Editing a minibinder against UPF0234 protein Pcatena_07690

The target is the bacterial UPF0234 protein Pcatena_07690: MAKDSSFDVVSTVDMQEVDNAVQQTARELTQRYDLKGSGSSIELAKADATITVCAPAEFVANQVIDILNGRLVKRQVDLKSVRWDKPVAASGDSVRVIGHVVQGIDKECAKKISKDIRDLKLKVKAQIDDDKLRVTSPSRDALQQVISHLRSQDYGIPLQFNNYR

The starting design is a 90-residue minibinder: GDEEEAEEFRRRFRRILREADEEERRRQFRQFRAFRRLYRGSENEREIIRRGLENLVKYFLREHDPELYRRYNSPGFERFLEELLDEFLR

The two are predicted to dock like this:
């Protein structure tokens, strides 16, 4: 029996670090003279993996998101970890913006990654397993080529490679 | 110099506003006027409105002129922003 090596392709985020960044941002909204009294807010609903920003104007909401992004970067959270919906109108010309925190690799993205791996024409097998992929091969060189290729691509979510065997 | 760069910002920003979706432009400026009203009479009103205006300009630049957007922290941008602020506060 050939000895195969493998690794997992995952997309994970440390939700505690996201929460910490959101809390730091919320605190800044109460302290900065140009934001306190604005009615702006930010909160994370961990159960739904959603961040909600409310602001008196879209450009203020963008300012809040920029602050959050700065905090996320400092905490080593990839900014692709949050996908922002289009702003929606709220009361009195205010806006609400919802950000979705990544929770694994969705089915559509997994199929795209799997197809890209297959198109490399390497002696590898990619299996989609719920919210991740497993890549297997008798050749460690082939596995490294897959990793290198996937790192060079942009799938709209952050990818991590772990569980090497 | 700075004055020449400020003129570049003014010219390109005016073009962006002309070419932007009319409903979006009206919505953004309506929100900016509401923002100004929120801080009317506050101790730091001018500086708060200036920062709001800066963010409004950056909103349009980010979407419509990414090259110019990357230069928003320049002295020319600051001069342009002051001129624009004076027009809005007139």
């Amino acid at each position: 029996m050939a000895k195969d090596s493998s690794f997992d392709v995952v997309s994970t985020v440390d939700m505690q670090e996201v929460d910490n960044a959101v809390q730091q941002t919320a605190r800044e909204l109460t302290q900065r003279y140009d934001l306190k009294g604005s009615g702006s807010s930010i909160e994370l609903a961990k159960a739904d993996a959603t961040i909600t920003v409310c602001a008196p104007a879209e450009f203020v909401a963008n300012q809040v998101i920029d602050i959050l992004n700065g905090r996320l970067v400092k905490r080593q959270v990839d900014l692709k970890s949050v996908r922002w919906d289009k702003p929606v109108a709220a009361s009195g010309d205010s806006v609400r913006v919802i950000g979705h925190v990544v929770q694994g690799i969705d089915k559509e993205c997994a199929k795209k990654i799997s197809k890209d791996i297959r198109d490399l024409k390497l002696k590898v097998k990619a299996q989609i397993d719920d919210d991740k992929l497993r890549v297997t091969s008798p050749s460690r060189d082939a596995l490294q080529q897959v990793i290198s290729h996937l790192r060079s691509q942009d799938y709209g979510i952050p990818l991590q490679f772990n569980n090497y065997r | 110099g700075d004055e020449e760069e400020a003129e570049e910002f003014r010219r390109r920003f005016r073009r962006i506003l002309r070419e932007a979706d009319e409903e979006e432009r009206r919505r953004q400026f309506r929100q900016f006027r509401a923002f100004r009203r929120l801080y009317r009479g506050s101790e730091n009103e001018r500086e708060i409105i200036r920062r709001g205006l800066e963010n409004l300009v950056k909103y349009f630049l980010r979407e419509h002129d990414p090259e110019l957007y990357r230069r928003y922290n320049s002295p020319g941008f600051e001069r342009f922003l002051e001129e624009l602020l004076d027009e809005f506060l007139r």

All structures here are computed models of the complex, and all outcomes are predictions drawn from them, not measurements.

Trial 1 applies F35L+R51N+N55G to the starting design, our first parent sequence, and predicted affinity falls steeply. In the parent, binder Phe35 on helix 2 rests against target Phe59 and Val60. On helix 3, binder Arg51 lies against target Asp34, while binder Asn55 touches target Phe59 and hydrogen-bonds to target Gln63. The variant has no reliably modeled position on the target. All three side chains shrink and glycine tends to destabilize helices, but these effects cannot be separated.

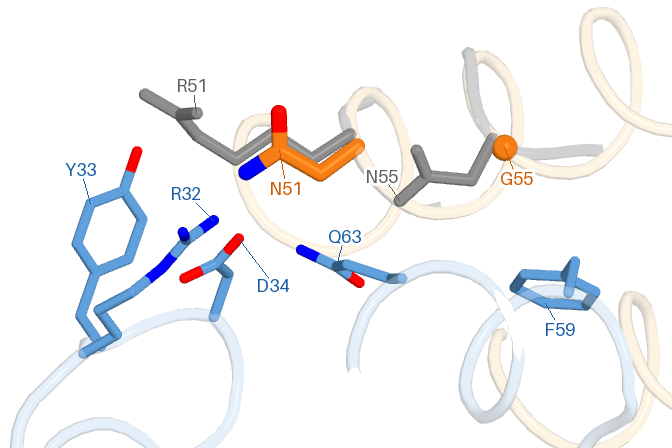
R51N and N55G are laid onto the parent's pose near target Asp34, Phe59 and Gln63, with old side chains gray, new ones orange and target residues blue. These views use one predicted model apiece and draw its polar contacts as dashes; some don't hold up in repeat predictions, and the text doesn't count them.

Trial 2, Q31W, is predicted to diminish binding greatly. Binder Gln31, on helix 2, sits against target Ala57 and hydrogen-bonds to the target backbone at Glu58 and Asp93. With tryptophan, the binder's placement becomes uncertain. A bulky indole probably cannot reproduce the bonds made by glutamine's slender amide.

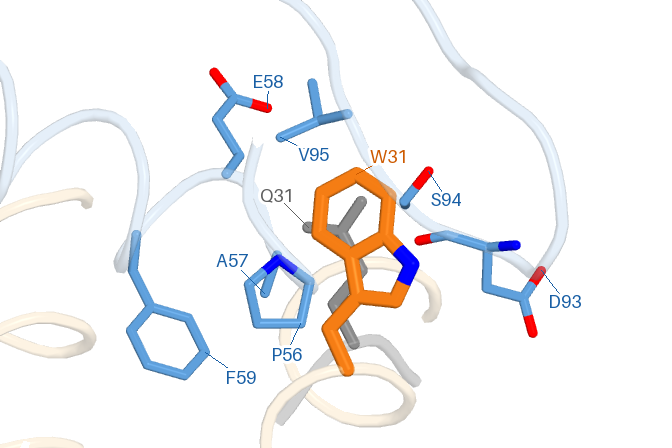
Q31W is shown with target Ala57, Glu58, Phe59 and Asp93.

Trial 3, I48Y, gives a poorer predicted binder. Binder Ile48, on helix 3, nestles against Tyr33 and Asp34 in a target loop. No dependable complex emerges for the variant, so we can only infer that tyrosine's ring or its hydroxyl suits this spot badly.

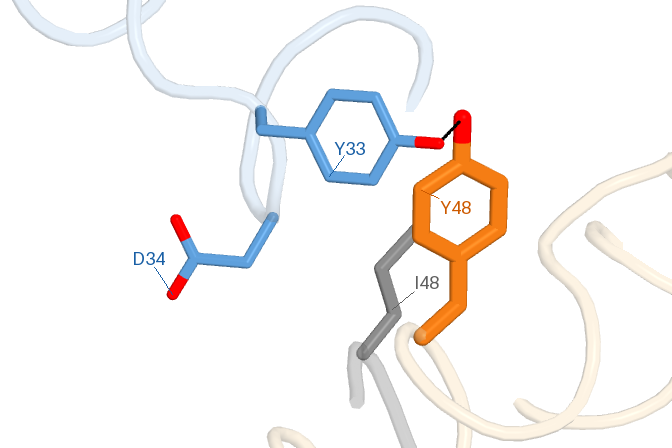
I48Y appears beside target Tyr33 and Asp34.

In trial 4, the edit is I48F, and predicted affinity decreases. The contacts of binder Ile48 with the target loop again give way to an uncertain complex. Phenylalanine lacks the hydroxyl, so the shared aromatic ring is the likelier problem. The starting design remains the parent sequence.

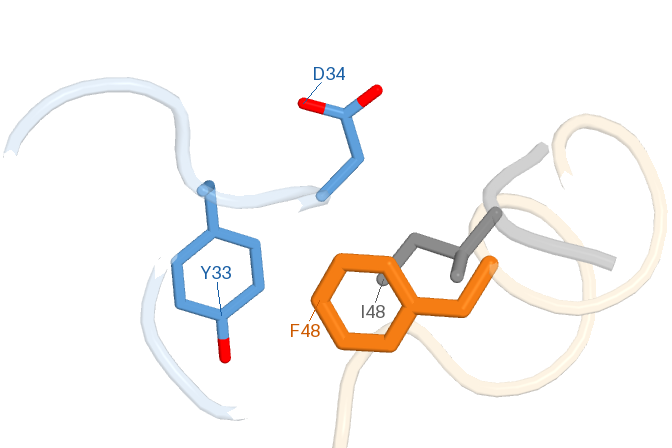
I48F appears beside target Tyr33 and Asp34.

Trial 5, N55F, is predicted to boost binding. Binder Asn55 touches target Phe59 and hydrogen-bonds to target Gln63; the new ring gives up that bond but spreads along the target helix, over Phe59, Asn62, Gln63 and Asp66. The binder shifts, losing the salt bridges from its Arg27 to target Glu58 and its Arg30 to target Asp93, along with the hydrogen bond from its Gln28 to target Glu58. Broader packing plausibly outweighs these polar links, which must compete with water. This variant becomes the parent sequence.

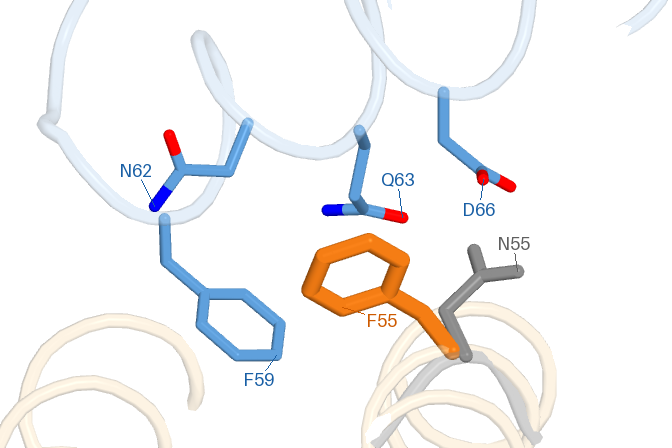
N55F is shown with target Phe59, Asn62, Gln63 and Asp66, the old binder laid onto the new pose.

Trial 6, I48L+Y59F, is predicted to be highly damaging. In the new parent, binder Ile48 touches target Asp34, and binder Tyr59, also on helix 3, has no consistent partner. The variant cannot be placed with confidence, and the old contacts do not explain so large a loss from such conservative edits.

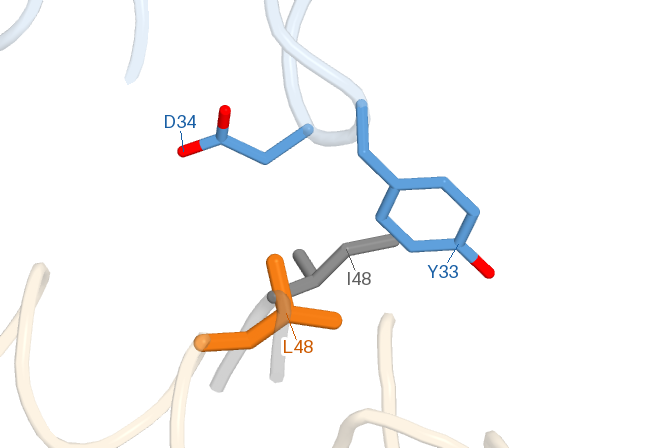
I48L is drawn with target Tyr33 and Asp34.

With Y39V+I48H+F55M in trial 7, predicted affinity decreases sharply. Binder Tyr39, on helix 2, only grazes target Ser38, Pro56 and Val60, whereas binder Ile48 meets target Asp34 and binder Phe55 lies along the target helix. The new contacts are unresolved. Flexible methionine may be a poor substitute for the flat ring, though either accompanying edit could be responsible.

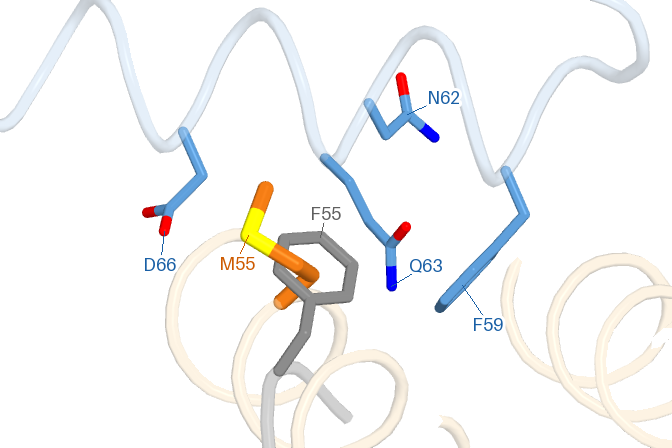
F55M is drawn with target Phe59, Asn62, Gln63 and Asp66.

Trial 8, R51W+G52T+R62H, yields a much poorer predicted binder. All three sites are on helix 3. Binder Arg51 forms a salt bridge with target Asp34, despite the nearby positive charge of target Arg32, and binder Arg62 forms one with target Asp66. Binder Gly52 just brushes target Phe59 and Gln63. The variant has no convincing bound arrangement, perhaps because both acidic residues lose their arginine partners.

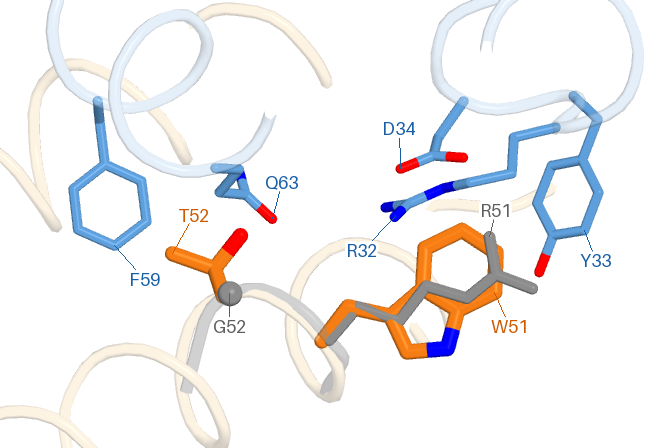
R51W and G52T are laid onto the parent's pose near target Arg32, Asp34, Phe59 and Gln63.

Trial 9 combines F32L+E47D+F55Y, and predicted affinity falls. On helix 2, binder Leu32 keeps the contact that phenylalanine makes with target Phe59. On helix 3, binder Asp47 hydrogen-bonds to target Tyr33, which glutamate hardly reaches. Binder Tyr55 still touches target Phe59 and adds hydrogen bonds to target Glu58 and Asn62, but leaves target Gln63 and Asp66.

As the binder moves, its Arg27 and Gln28 regain their links to target Glu58, but its Glu24 approaches that same negative charge. Binder Leu38 parts from target Pro56, and binder Arg62 from target Asp66. Extra hydrogen bonds evidently do not guarantee a better prediction.

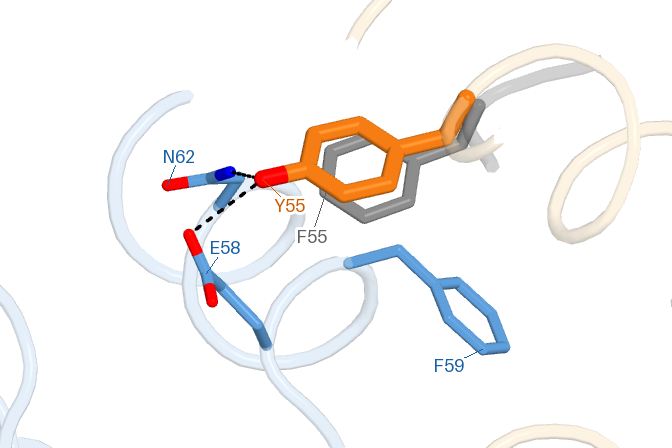
F55Y is shown with target Glu58, Phe59 and Asn62, the old binder laid onto the new pose.

Trial 10, Q31W+Y39Q+R51W, is predicted to diminish binding severely. In this parent, binder Gln31 hydrogen-bonds to target Glu58 and touches target Phe59. The edits replace it, the lightly engaged binder Tyr39, and the arginine paired with target Asp34, leaving no trustworthy complex. Q31W is a suspect, given trial 2, but is not isolated here.

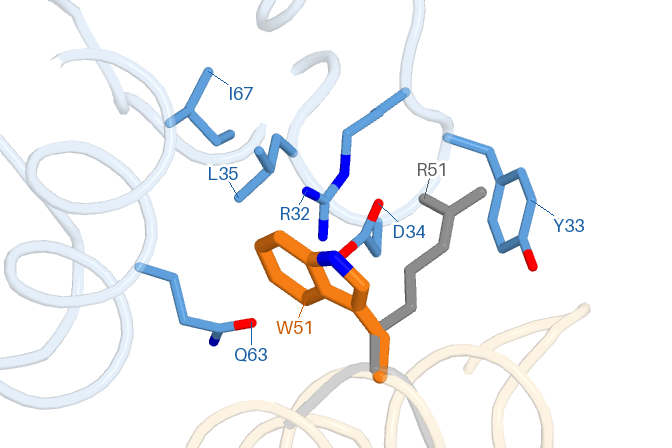
R51W is laid onto the parent's pose among target Arg32, Asp34, Gln63 and Ile67.

In trial 11, L38H is predicted to be very damaging. Binder Leu38, on helix 2, makes a nonpolar contact with target Pro56, and with histidine the binding arrangement is undetermined. A polar imidazole is probably a poor match for proline's hydrocarbon ring.

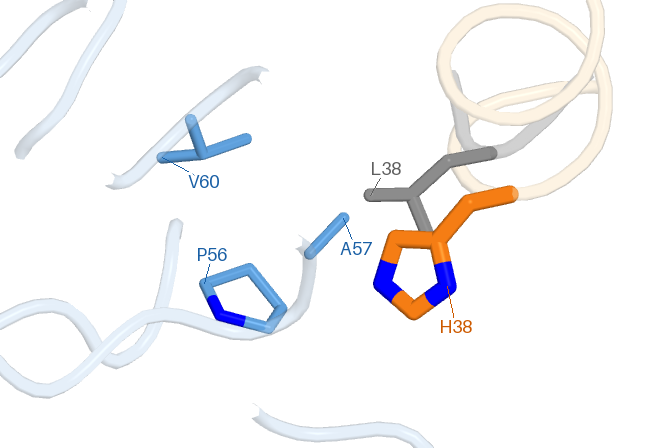
L38H appears with target Pro56, Ala57 and Val60.

Trial 12 pairs I48L+R62K, and predicted affinity falls a long way. Leucine could in principle keep the contact with target Asp34, and lysine the salt bridge with target Asp66, yet the variant finds no dependable fit. Preserving a side chain's chemical class need not preserve the interface.

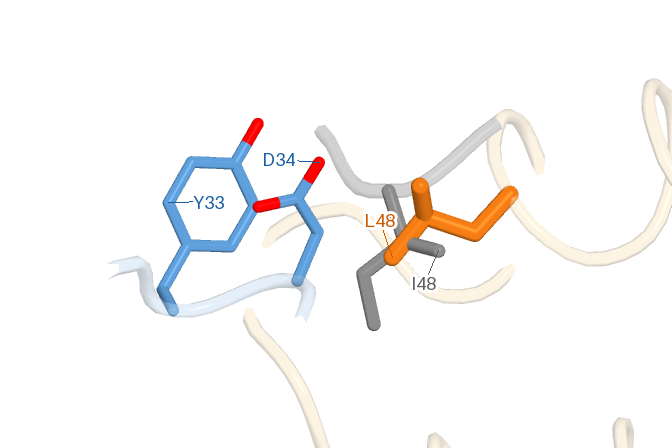
I48L is shown next to target Tyr33 and Asp34.

Trial 13, F32H+E47D+R62M, produces a far poorer predicted binder. The ring facing target Phe59 becomes more polar, the acid near target Tyr33 shortens, and the charge paired with target Asp66 disappears. The first and third changes look costly, but the modeled complex is too uncertain to confirm this.

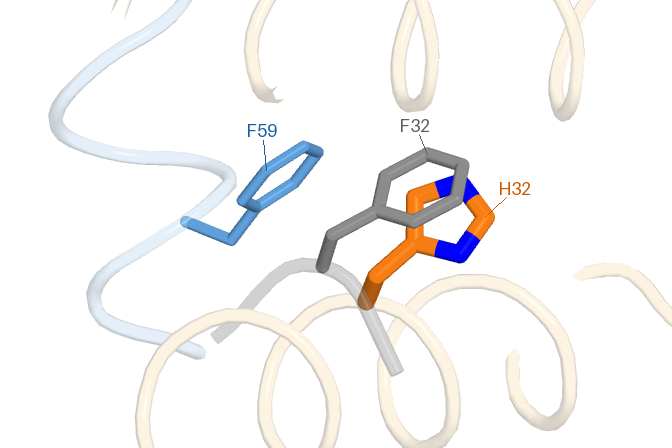
F32H is shown next to target Phe59.

With F32D+R51Y in trial 14, predicted affinity decreases greatly. Aspartate puts a charge where binder Phe32 meets the hydrophobic target Phe59, and tyrosine cannot replace the salt bridge from binder Arg51 to target Asp34. Either might explain the lack of a well-defined complex. The parent sequence still carries only N55F.

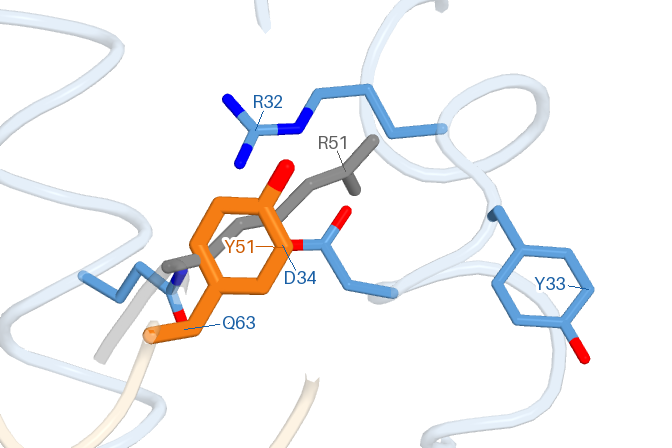
R51Y is drawn with target Arg32, Tyr33, Asp34 and Gln63.

Trial 15, I48L+R51S+Y59F, is predicted to be advantageous. Binder Leu48 touches target Leu35 and Ser38, whereas isoleucine meets target Asp34. Binder Ser51 gives up arginine's salt bridge but hydrogen-bonds to the backbone of target Asp34 and to target Gln63. Binder Phe59, like the tyrosine before it, has no lasting contact. Elsewhere, binder Tyr39 and Asn44 gain hydrogen bonds to the target backbone at Ser38 and Tyr33, respectively.

This variant differs from that of trial 6 only by R51S, so serine makes the difference in this background. It may allow a closer fit while removing a positive charge from beside target Arg32. Charge removal alone seems insufficient, since the combinations with asparagine, tryptophan or tyrosine here all fare badly. All three edits join the parent sequence.

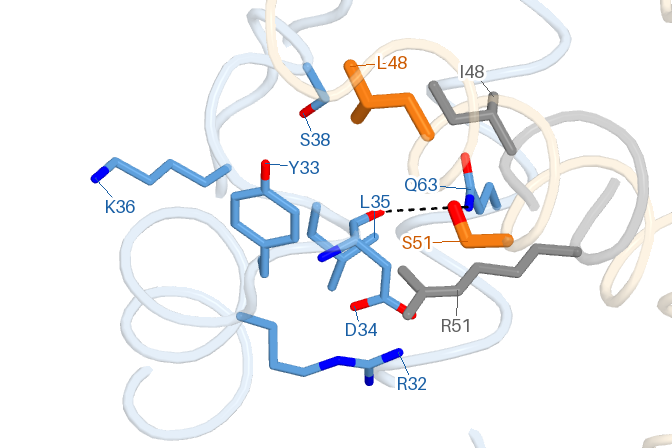
R51S and I48L are shown with target Arg32, Asp34, Leu35, Ser38 and Gln63.

Trial 16, R62K, is predicted to diminish binding sharply. Binder Arg62 pairs with target Asp66, and although lysine keeps the charge, the binder can no longer be positioned reliably. Arginine's longer reach and forked hydrogen-bonding group probably matter, and it stays in the parent sequence.

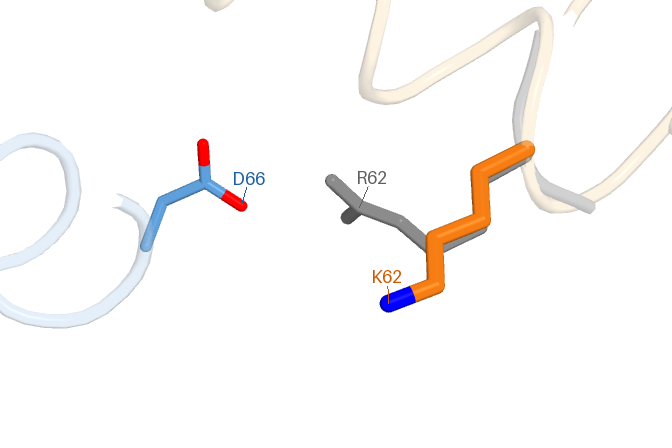
R62K is laid onto the parent's pose beside target Asp66.

Trial 17 makes the edits F35L+G52M, and predicted affinity rises. Binder Leu35 lies against target Pro56 and Phe59, where phenylalanine meets target Phe59 and Val60. Binder Met52 reaches target Asp34, whereas glycine only skims target Phe59 and Gln63. The binder shifts: its Gln28 hydrogen-bonds to target Glu58, and its Gln31 trades target Phe59 for Ala57 and the Glu58 backbone. Binder Leu38 leaves target Pro56, and binder Tyr39 loses its bond to target Ser38.

A smaller side chain on one helix and a larger one on the other may let the binder settle differently, and methionine also favors a helix more than glycine does. Neither edit is tested alone, and F35L also appears in the unfavorable trial 1, so the credit belongs to the pair. Both are kept.

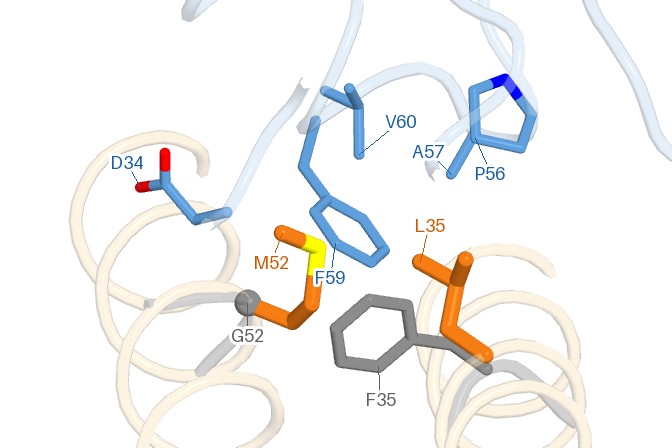
F35L and G52M are shown with target Asp34, Pro56, Phe59 and Val60, the old binder laid onto the new pose.

The best design overall carries F35L+I48L+R51S+G52M+N55F+Y59F. It is a far better predicted binder than the starting design, with a confidently modeled interface.

Its sequence is: GDEEEAEEFRRRFRRILREADEEERRRQFRQFRALRRLYRGSENERELIRSMLEFLVKFFLREHDPELYRRYNSPGFERFLEELLDEFLR

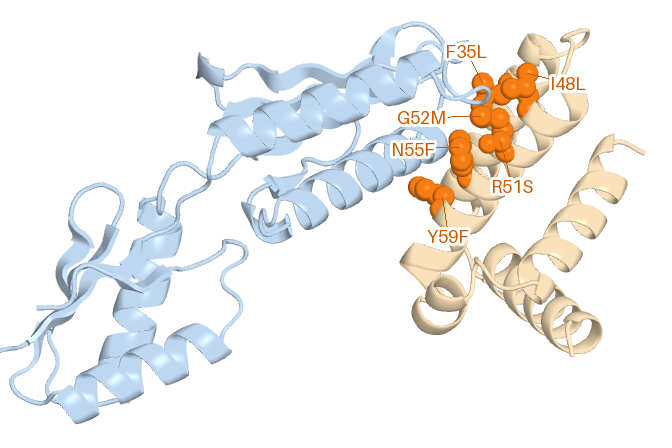
The whole final complex shows the target in pale blue, the binder in pale orange, and side chains that differ from the start as orange spheres.

Against this target, the predictions favor a hydrophobic cluster around target Phe59, supplied in the final model by binder Phe32, Leu35, Phe55, Leu56 and Phe59. Phenylalanine at binder position 55 has the clearest individual support. At the target's Tyr33 and Asp34 loop, they favor an aliphatic residue at binder position 48 together with a small hydrogen-bonding serine at 51, and methionine at 52 when paired with leucine at 35. Around this core, they favor binder Gln31 for bonding to the target backbone at Glu58 and Asp93, and binder Arg62 for pairing with target Asp66. Salt bridges from binder Arg30 to target Asp93 and binder Lys58 to target Asp66 are also modeled, though no edit tests them directly.

The predictions disfavor tryptophan at binder position 31, histidine at 38, aromatic rings at 48 and lysine at 62. Large rings at binder position 51 and polar residues at 32 also look unfavorable, but only on the evidence of combined edits. These preferences depend on context, since the same I48L+Y59F pair is predicted to be damaging with binder Arg51 and forms part of a better predicted binder with Ser51.